Variants of a minibinder against a Rhizobium histidine kinase

Target, a histidine kinase from Rhizobium: MAQLALPLPTILVVEENAEARAAAVDAITAAGFNVTDASSGDDALRILQVQHDIGLVFTSINMIGNIDGVGLAVRIHRDWPKLAIVMTSAVVALRQSSLPQRCRFLKKPYRLEDAIRCFRLLL

Starting minibinder: NEDAPPTKAEIALQQQLLKRLERVMLPEGKKIVARGRALLKKPGVIEEELNDIINELFKQLFKEVEEEAAQ

In silico complex, binder last:
């Protein structure tokens, strides 16, 4: 257990698909980050309200049938403006000039190494 | 890929994204959504044109969020 006054930042992975979520958790853990996960936007918001060591949220923006990643990213930017956000999508390609400074975008399919690079840049 | 016409599946996902954006945007953002919907109906639309509108929408969305937070 950390004895730090400054706990290591945790990445919150938000992904409906259980296999994709597990793969991201495994890769992020292997890269040396603390990680927690949520299967929905509602769970992600609940976790953010009680877990204060989260420094970055990694979420898809085109989740079907749930609160979407757009709604989640908006809520995070409004209510936790210091959190970094990395968004992914298979259907759009967002340019950095269209995003806040602490947001990044990865077009699906992405390499997990590229996601880890974004995490290191933002954390 | 930006020069190619979108597939039916891509059009459907874009329509779903526009609907979700419209629900959360202020009237200026909703005007951009309307342009996106018109673009999706236009013969000969290409992915670059759709993606340009989507980027304009995300820029406007975060602007609206930041302006509301500053009140």
């Amino acid at each position: 257990m950390a004895q730090l006054a400054l706990p290591l930042p945790t990445i919150l992975v938000v992904e409906e698909n259980a296999e994709a979520r597990a793969a991201a958790v495994d890769a992020i853990t292997a890269a040396g980050f603390n990680v927690t996960d949520a299967s929905s936007g509602d769970d992600a918001l609940r976790i953010l309200q009680v877990q204060h060591d989260i420094g970055l949220v990694f979420t898809s923006i085109n989740m079907i049938g749930n609160i979407d990643g757009v709604g989640l990213a908006v809520r995070i930017h409004r209510d936790w403006p210091k959190l970094a956000i990395v968004m992914t999508s298979a259907v759009v390609a967002l340019r950095q000039s269209s995003l806040p400074q602490r947001c990044r975008f990865l077009k699906k399919p992405y390499r997990l190494e590229d996601a880890i690079r974004c995490f290191r840049l933002l954390l | 890929n930006e020069d190619a016409p979108p597939t039916k599946a891509e059009i459907a996902l874009q329509q779903q994204l526009l609907k979700r954006l419209e629900r959360v945007m202020l009237p200026e953002g909703k005007k951009i959504v309307a342009r996106g919907r018109a673009l999706l109906k236009k013969p000969g639309v290409i992915e670059e044109e759709l993606n340009d509108i989507i980027n304009e929408l995300f820029k406007q969305l975060f602007k609206e969020v930041e302006e509301e937070a500053a009140q």

All structures and binding outcomes described here were predicted by computation, and none was measured.

1. K59S+V65K was predicted to destabilize the complex relative to the starting design, which remained the template, the best design so far. On binder helix 3, V65 had rested against target V74, H77 and R78, whereas lysine reached only V74. S59 touched target S98 much as K59 had. The lost packing at position 65 was a plausible cause, though neither mutation was tested alone.

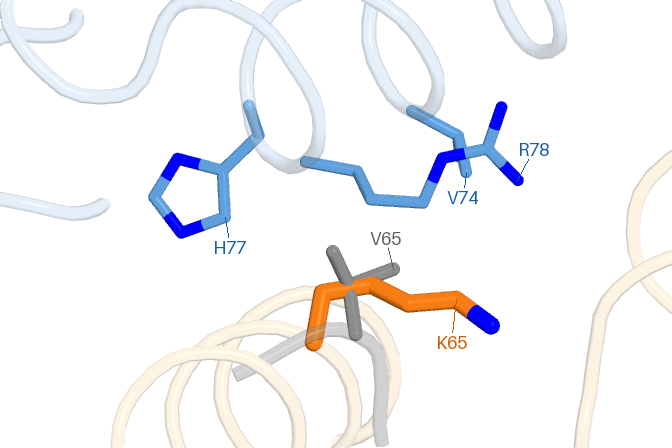
V65K beside target V74, H77 and R78, with the old side chain gray, the new one orange and target residues blue. Here and below, any dashes link polar atoms that lie close in one sampled model; the text follows the consensus of the predictions, so the two can differ.

2. K59T+V65W was disfavored by the calculation. T59 replaced packing against target S98 with a hydrogen bond, and W65, despite its size, touched only target V74. Lysine and tryptophan had both lost contact with target H77 and R78, suggesting that a compact side chain fitted this target helix better.

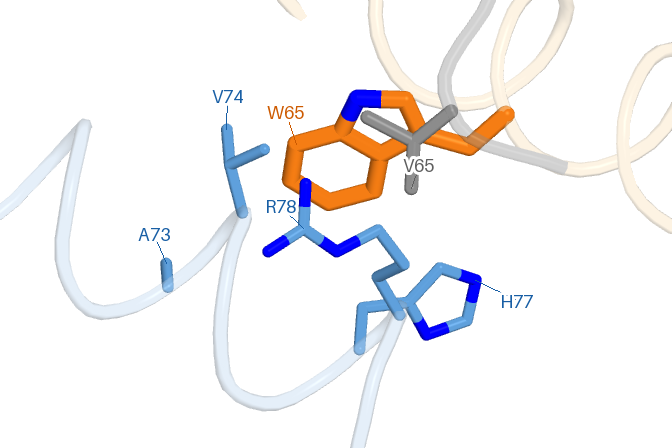
V65W with target A73, V74, H77 and R78.

3. L17K+R20K, on binder helix 1, was predicted to destabilize the complex. L17 had only grazed target V70 and V92, while K17 lay against target I67 and formed a salt bridge with D68. K20 lost the bridge that R20 had made to that aspartate. The binder also shifted, and its L13 left target V91, so the relocated salt bridge came with wider changes.

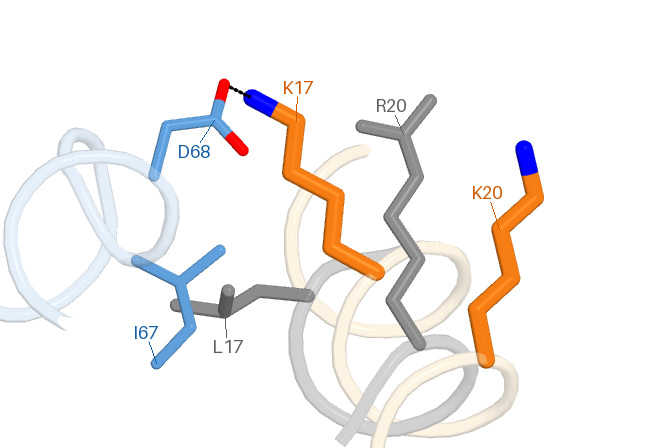
L17K+R20K near target I67 and D68, with the old binder laid onto the new pose.

4. R20N+E47Q was favored by the calculation and became the template. N20 gave up the salt bridge to target D68 but sat against both D68 and V70. Position 47, on helix 3, had no lasting target contact in either form. Elsewhere, binder E10 met target V91, and binder L17 settled against target I61 and V92. Closer packing along helix 1 may have outweighed the lost charge pair.

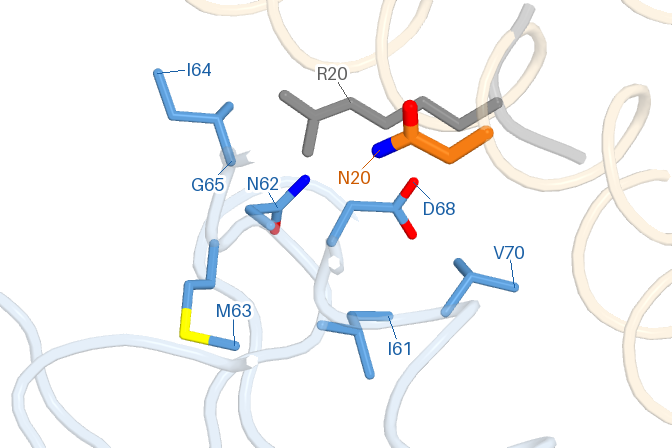
R20N among target I61 through G65, D68 and V70.

5. L13K+N51D left the predicted stability essentially unchanged, and the template was kept. K13 leaned on target V91 as leucine had, presumably through the hydrocarbon part of its side chain. D51 preserved both the packing on target A93 and the hydrogen bond to its backbone. Binder Q47 gained a hydrogen bond to the target V91 backbone, while binder K59 lost its backbone bond with target S98.

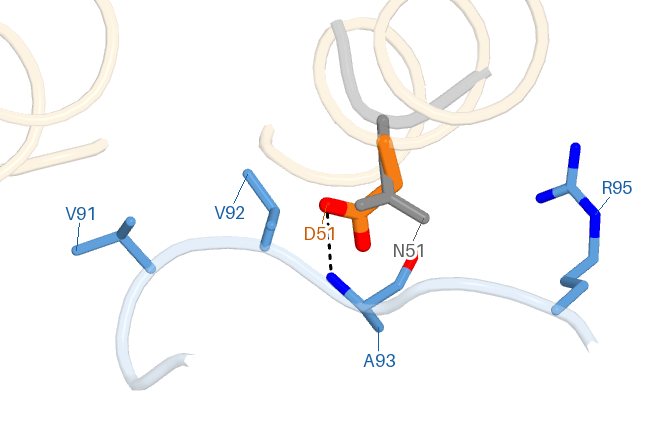
N51D beside target V91, V92, A93 and R95.

6. N55D+F58I was predicted to destabilize the complex greatly. On helix 3, N55 had hydrogen-bonded to target S98 and to the backbone of A93 and R95, while resting against L94. D55 gained a salt bridge with target R95 but lost the A93 and L94 contacts, perhaps because aspartate lacks the amide's hydrogen-bond donor. I58 kept target L94 but touched V70 in place of I61. Either mutation could have carried the penalty.

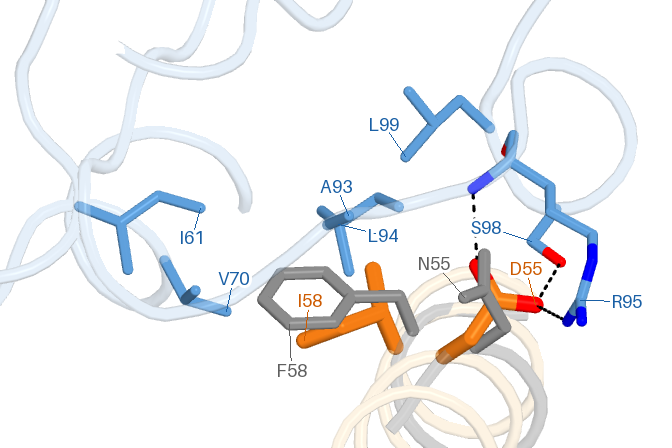
N55D+F58I with target I61, V70, A93, L94, R95 and S98.

7. The calculation strongly disfavored N1E+L17P. Binder position 1, in a loop, made no stable target contact before or after. L17 had packed against target I61 and V92, but proline only brushed V92, and the binder moved, with its E10 and Q14 no longer packed against target V91. Proline cannot donate a helical backbone hydrogen bond, so distortion of helix 1 was a likely explanation.

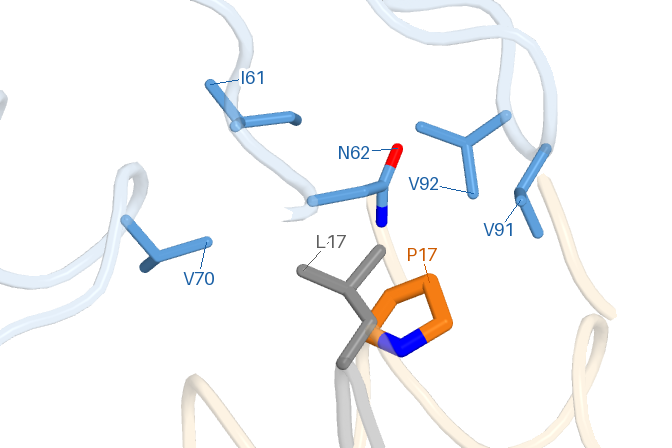
L17P near target I61, V70, V91 and V92.

8. L13E+N20D was neither favored nor disfavored, and was not carried forward. E13 retained the contact with target V91, and D20 still lay against target D68 and V70. This placed a negative charge near D68, yet any repulsion did not show in the combined outcome.

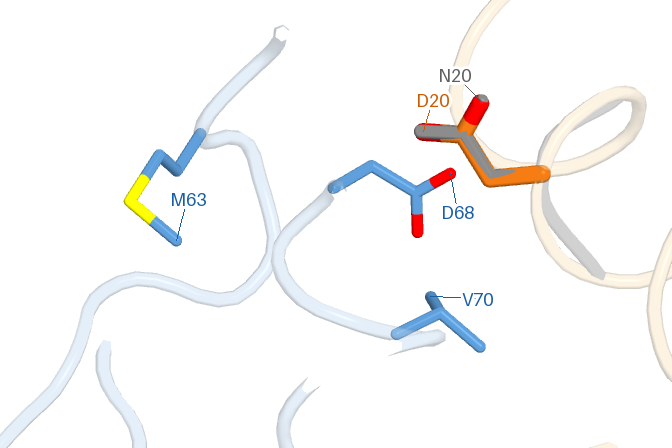
N20D beside target M63, D68 and V70.

9. For D52W+F58L, a large destabilization was predicted. On helix 3, D52 had formed a salt bridge with target R95, whereas tryptophan found no consistent partner. L58, like isoleucine before it, kept target L94 and exchanged I61 for V70. Binder L17 also lost target I61 and V92. Both the missing charge pair and the missing aromatic ring may have mattered.

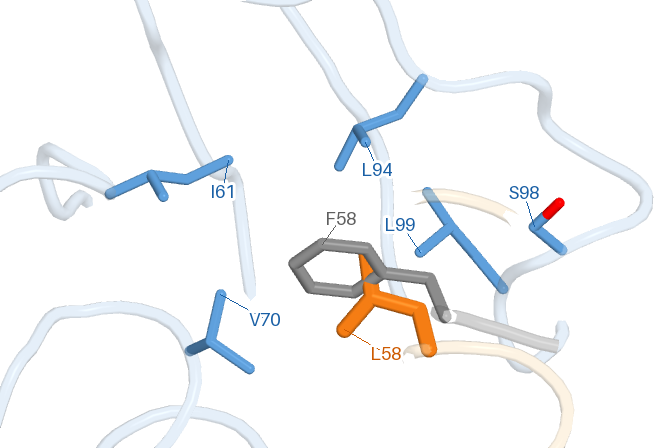
F58L with target I61, V70, L94, S98 and L99.

10. N51L+V65S was disfavored by the calculation. Leucine could not reproduce the hydrogen bond from N51 to the target A93 backbone and scarcely reached that residue. S65 hydrogen-bonded to the backbone of target V74 and R78 but gave up valine's packing against V74, H77 and R78. The new polar contacts apparently did not make up for the losses at the two sites.

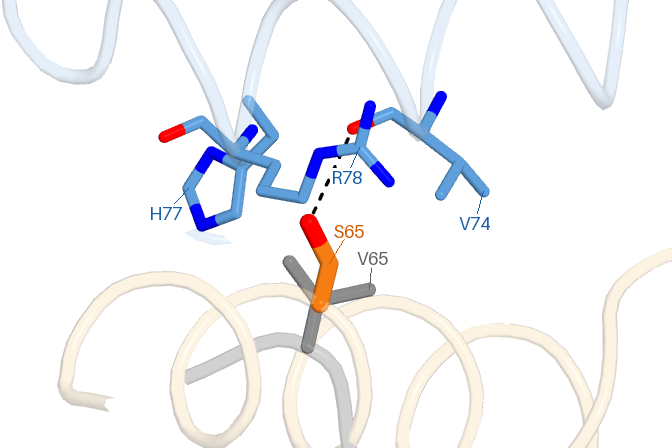
V65S against target V74, H77 and R78.

11. Q14L+N51D made no appreciable difference to the predicted stability, so the template stood. On helix 1, L14 still touched target V91 but lacked glutamine's hydrogen bond to its backbone. Binder Q47 acquired such a bond, possibly compensating. D51 again preserved the contacts with target A93, suggesting that either small polar side chain served there.

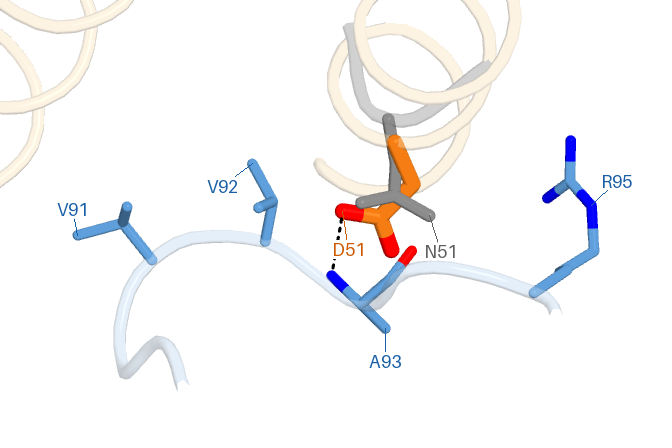
N51D with target V91, V92, A93 and R95.

12. E10N+L13Q was predicted to stabilize the complex, and both mutations entered the template. These helix 1 positions lay against target V91 before and after. Binder Q14 gained a contact with target V92, while binder L17 lost one with target I61. Neutral amides may have suited this target loop, but the contacts did not clearly explain the gain.

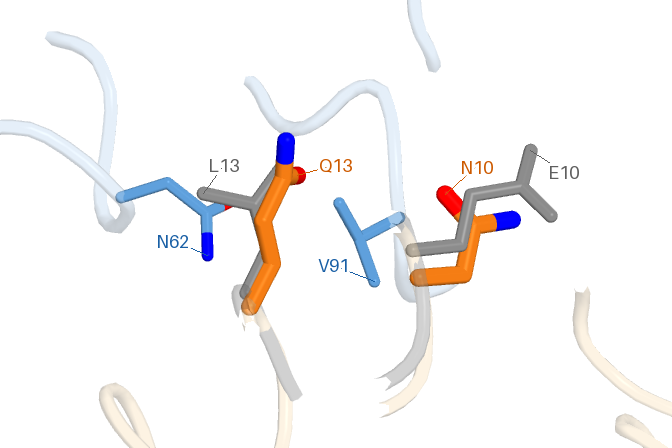
E10N+L13Q near target N62 and V91.

13. N10M+Q47I was predicted to destabilize the complex. In the new template, N10 touched target V91 and Q47 hydrogen-bonded to its backbone. Neither replacement stayed in contact with the target, although binder Q14 picked up a bond to that backbone. Adding hydrophobic side chains near a target valine thus produced no packing against it.

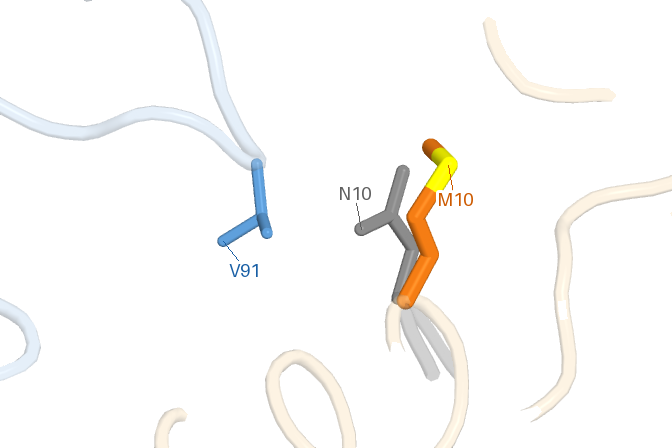
N10M beside target V91.

14. Q47Y+F58L was heavily disfavored by the calculation. Y47 maintained the hydrogen bond to the target V91 backbone, while L58 again traded target I61 for V70. The salt bridge from binder R23 to target D68 and the backbone bond from binder K59 to target S98 also disappeared. Every replacement of F58 had accompanied a large penalty, implicating the ring, although it was never changed alone.

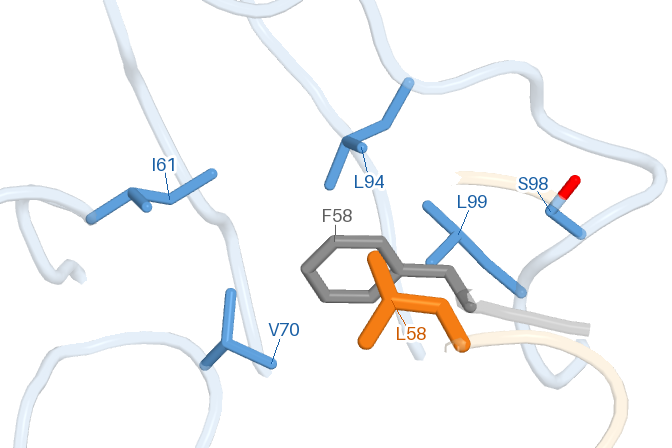
F58L among target I61, V70, L94, S98 and L99.

15. The calculation favored L50V+I54F, which became the template. On helix 3, V50 came into glancing contact with target V92, where L50 had made no persistent contact. F54 rested on V92 as isoleucine had. Binder L17 regained target I61, and binder Q14 exchanged its contact with target V92 for a hydrogen bond to the V91 backbone. A larger ring beside a smaller neighbor one helical turn away may have fitted V92 more closely.

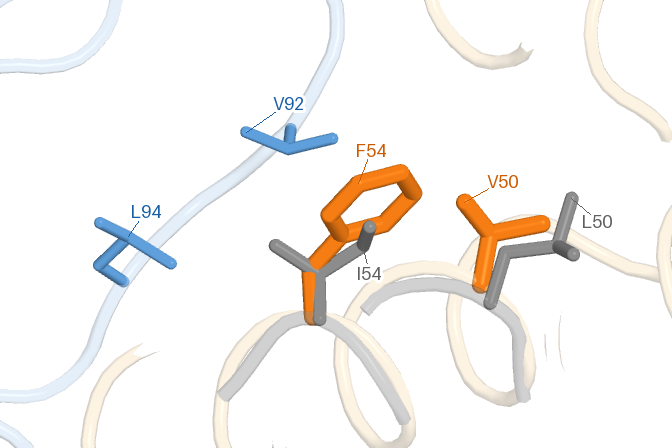
L50V+I54F with target V92 and L94.

16. N51Q+N55L was predicted to destabilize the complex severely. Q51 retained the bond to the target A93 backbone and added contact with V92. L55 still lay against target L94 and R95, but asparagine's side-chain hydrogen bonds to A93, R95 and S98 were gone. Binder D52 also lost its salt bridge with target R95. Together with trial 6, this suggested a specific need for the amide at position 55.

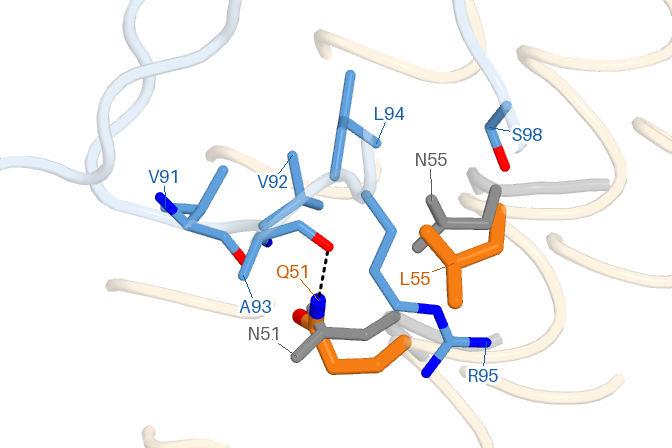
N51Q+N55L along target V91 through R95 and S98.

17. N10D+K59R was about neutral in the calculation and was not adopted. D10 touched target V91 as asparagine had. R59 stayed against target S98, with a side-chain hydrogen bond replacing the backbone one, and brought its positive charge close to target R95. These effects were perhaps small or offsetting.

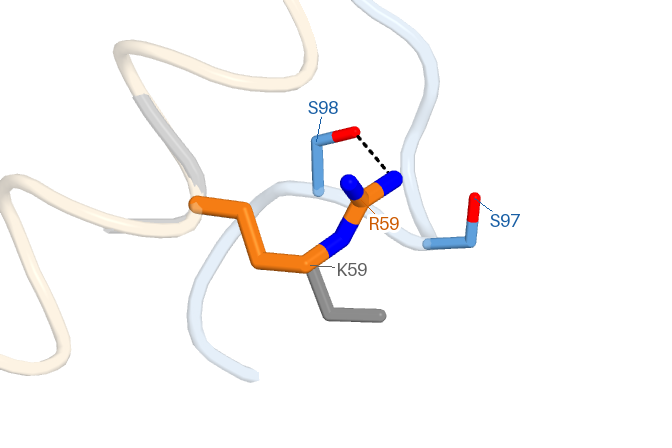
K59R beside target S97 and S98.

18. With N10E+N20P, the predicted stability stayed about level, and the template was retained. E10 kept the contact with target V91, and P20 those with target D68 and V70, although the backbone of binder N55 lost its hydrogen bond to target S98. Proline preserved the local packing here, which may explain why it was better tolerated than at position 17.

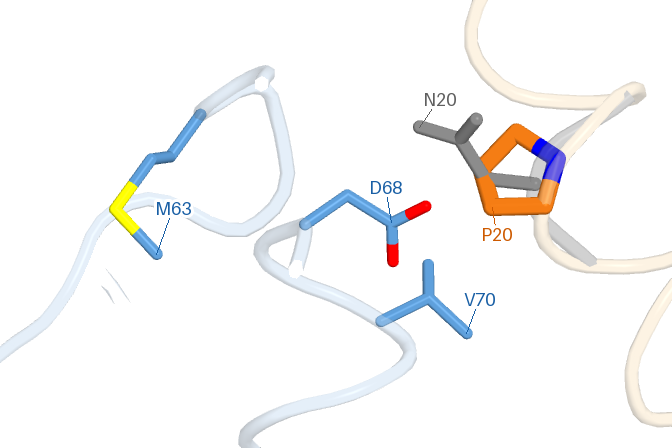
N20P with target M63, D68 and V70.

The best design overall came from trial 15 and carried E10N+L13Q+R20N+E47Q+L50V+I54F. The calculation favored it far above the starting design, and its interface was predicted with confidence.

Final sequence: NEDAPPTKANIAQQQQLLKNLERVMLPEGKKIVARGRALLKKPGVIQEEVNDIFNELFKQLFKEVEEEAAQ

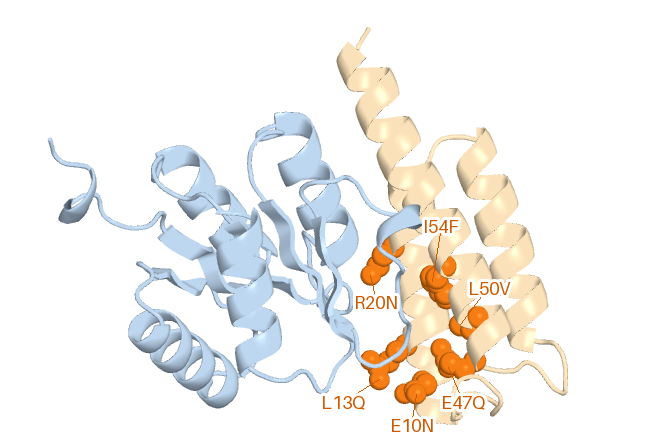
The whole final complex, with the target pale blue, the binder pale orange and the side chains that differ from the start as orange spheres.

Against this target, the predictions favored an interface built mainly on binder helix 3, though paired mutations made each position's role an inference. The strongest preferences were for asparagine at 55, bonding to target A93, R95 and S98, and phenylalanine at 58, spanning target I61 and L94. Around these, favored designs had an acidic D52 facing target R95 and a compact, hydrophobic V65 against target V74, H77 and R78. Asparagine or aspartate at 51 served the target A93 backbone, and F54 paired with V50 suited target V92. Binder L61, F62 and E66 also contacted the target around V74 and H77 but were never varied.

On helix 1, the predictions favored leucine at 17 against target I61 and V92, and a short side chain at 20 against target D68 and V70, with binder R23 supplying the salt bridge. Neutral amides at binder 10, 13, 14 and 47 surrounded target V91 in the best design, although charged residues were tolerated at 10 and 13. The changes to avoid, judging by the disfavored pairs, were replacing N55 or V65, making 58 aliphatic, putting lysine or proline at 17, and trading polar contacts at 10, 47, 51 or 52 for nonpolar bulk.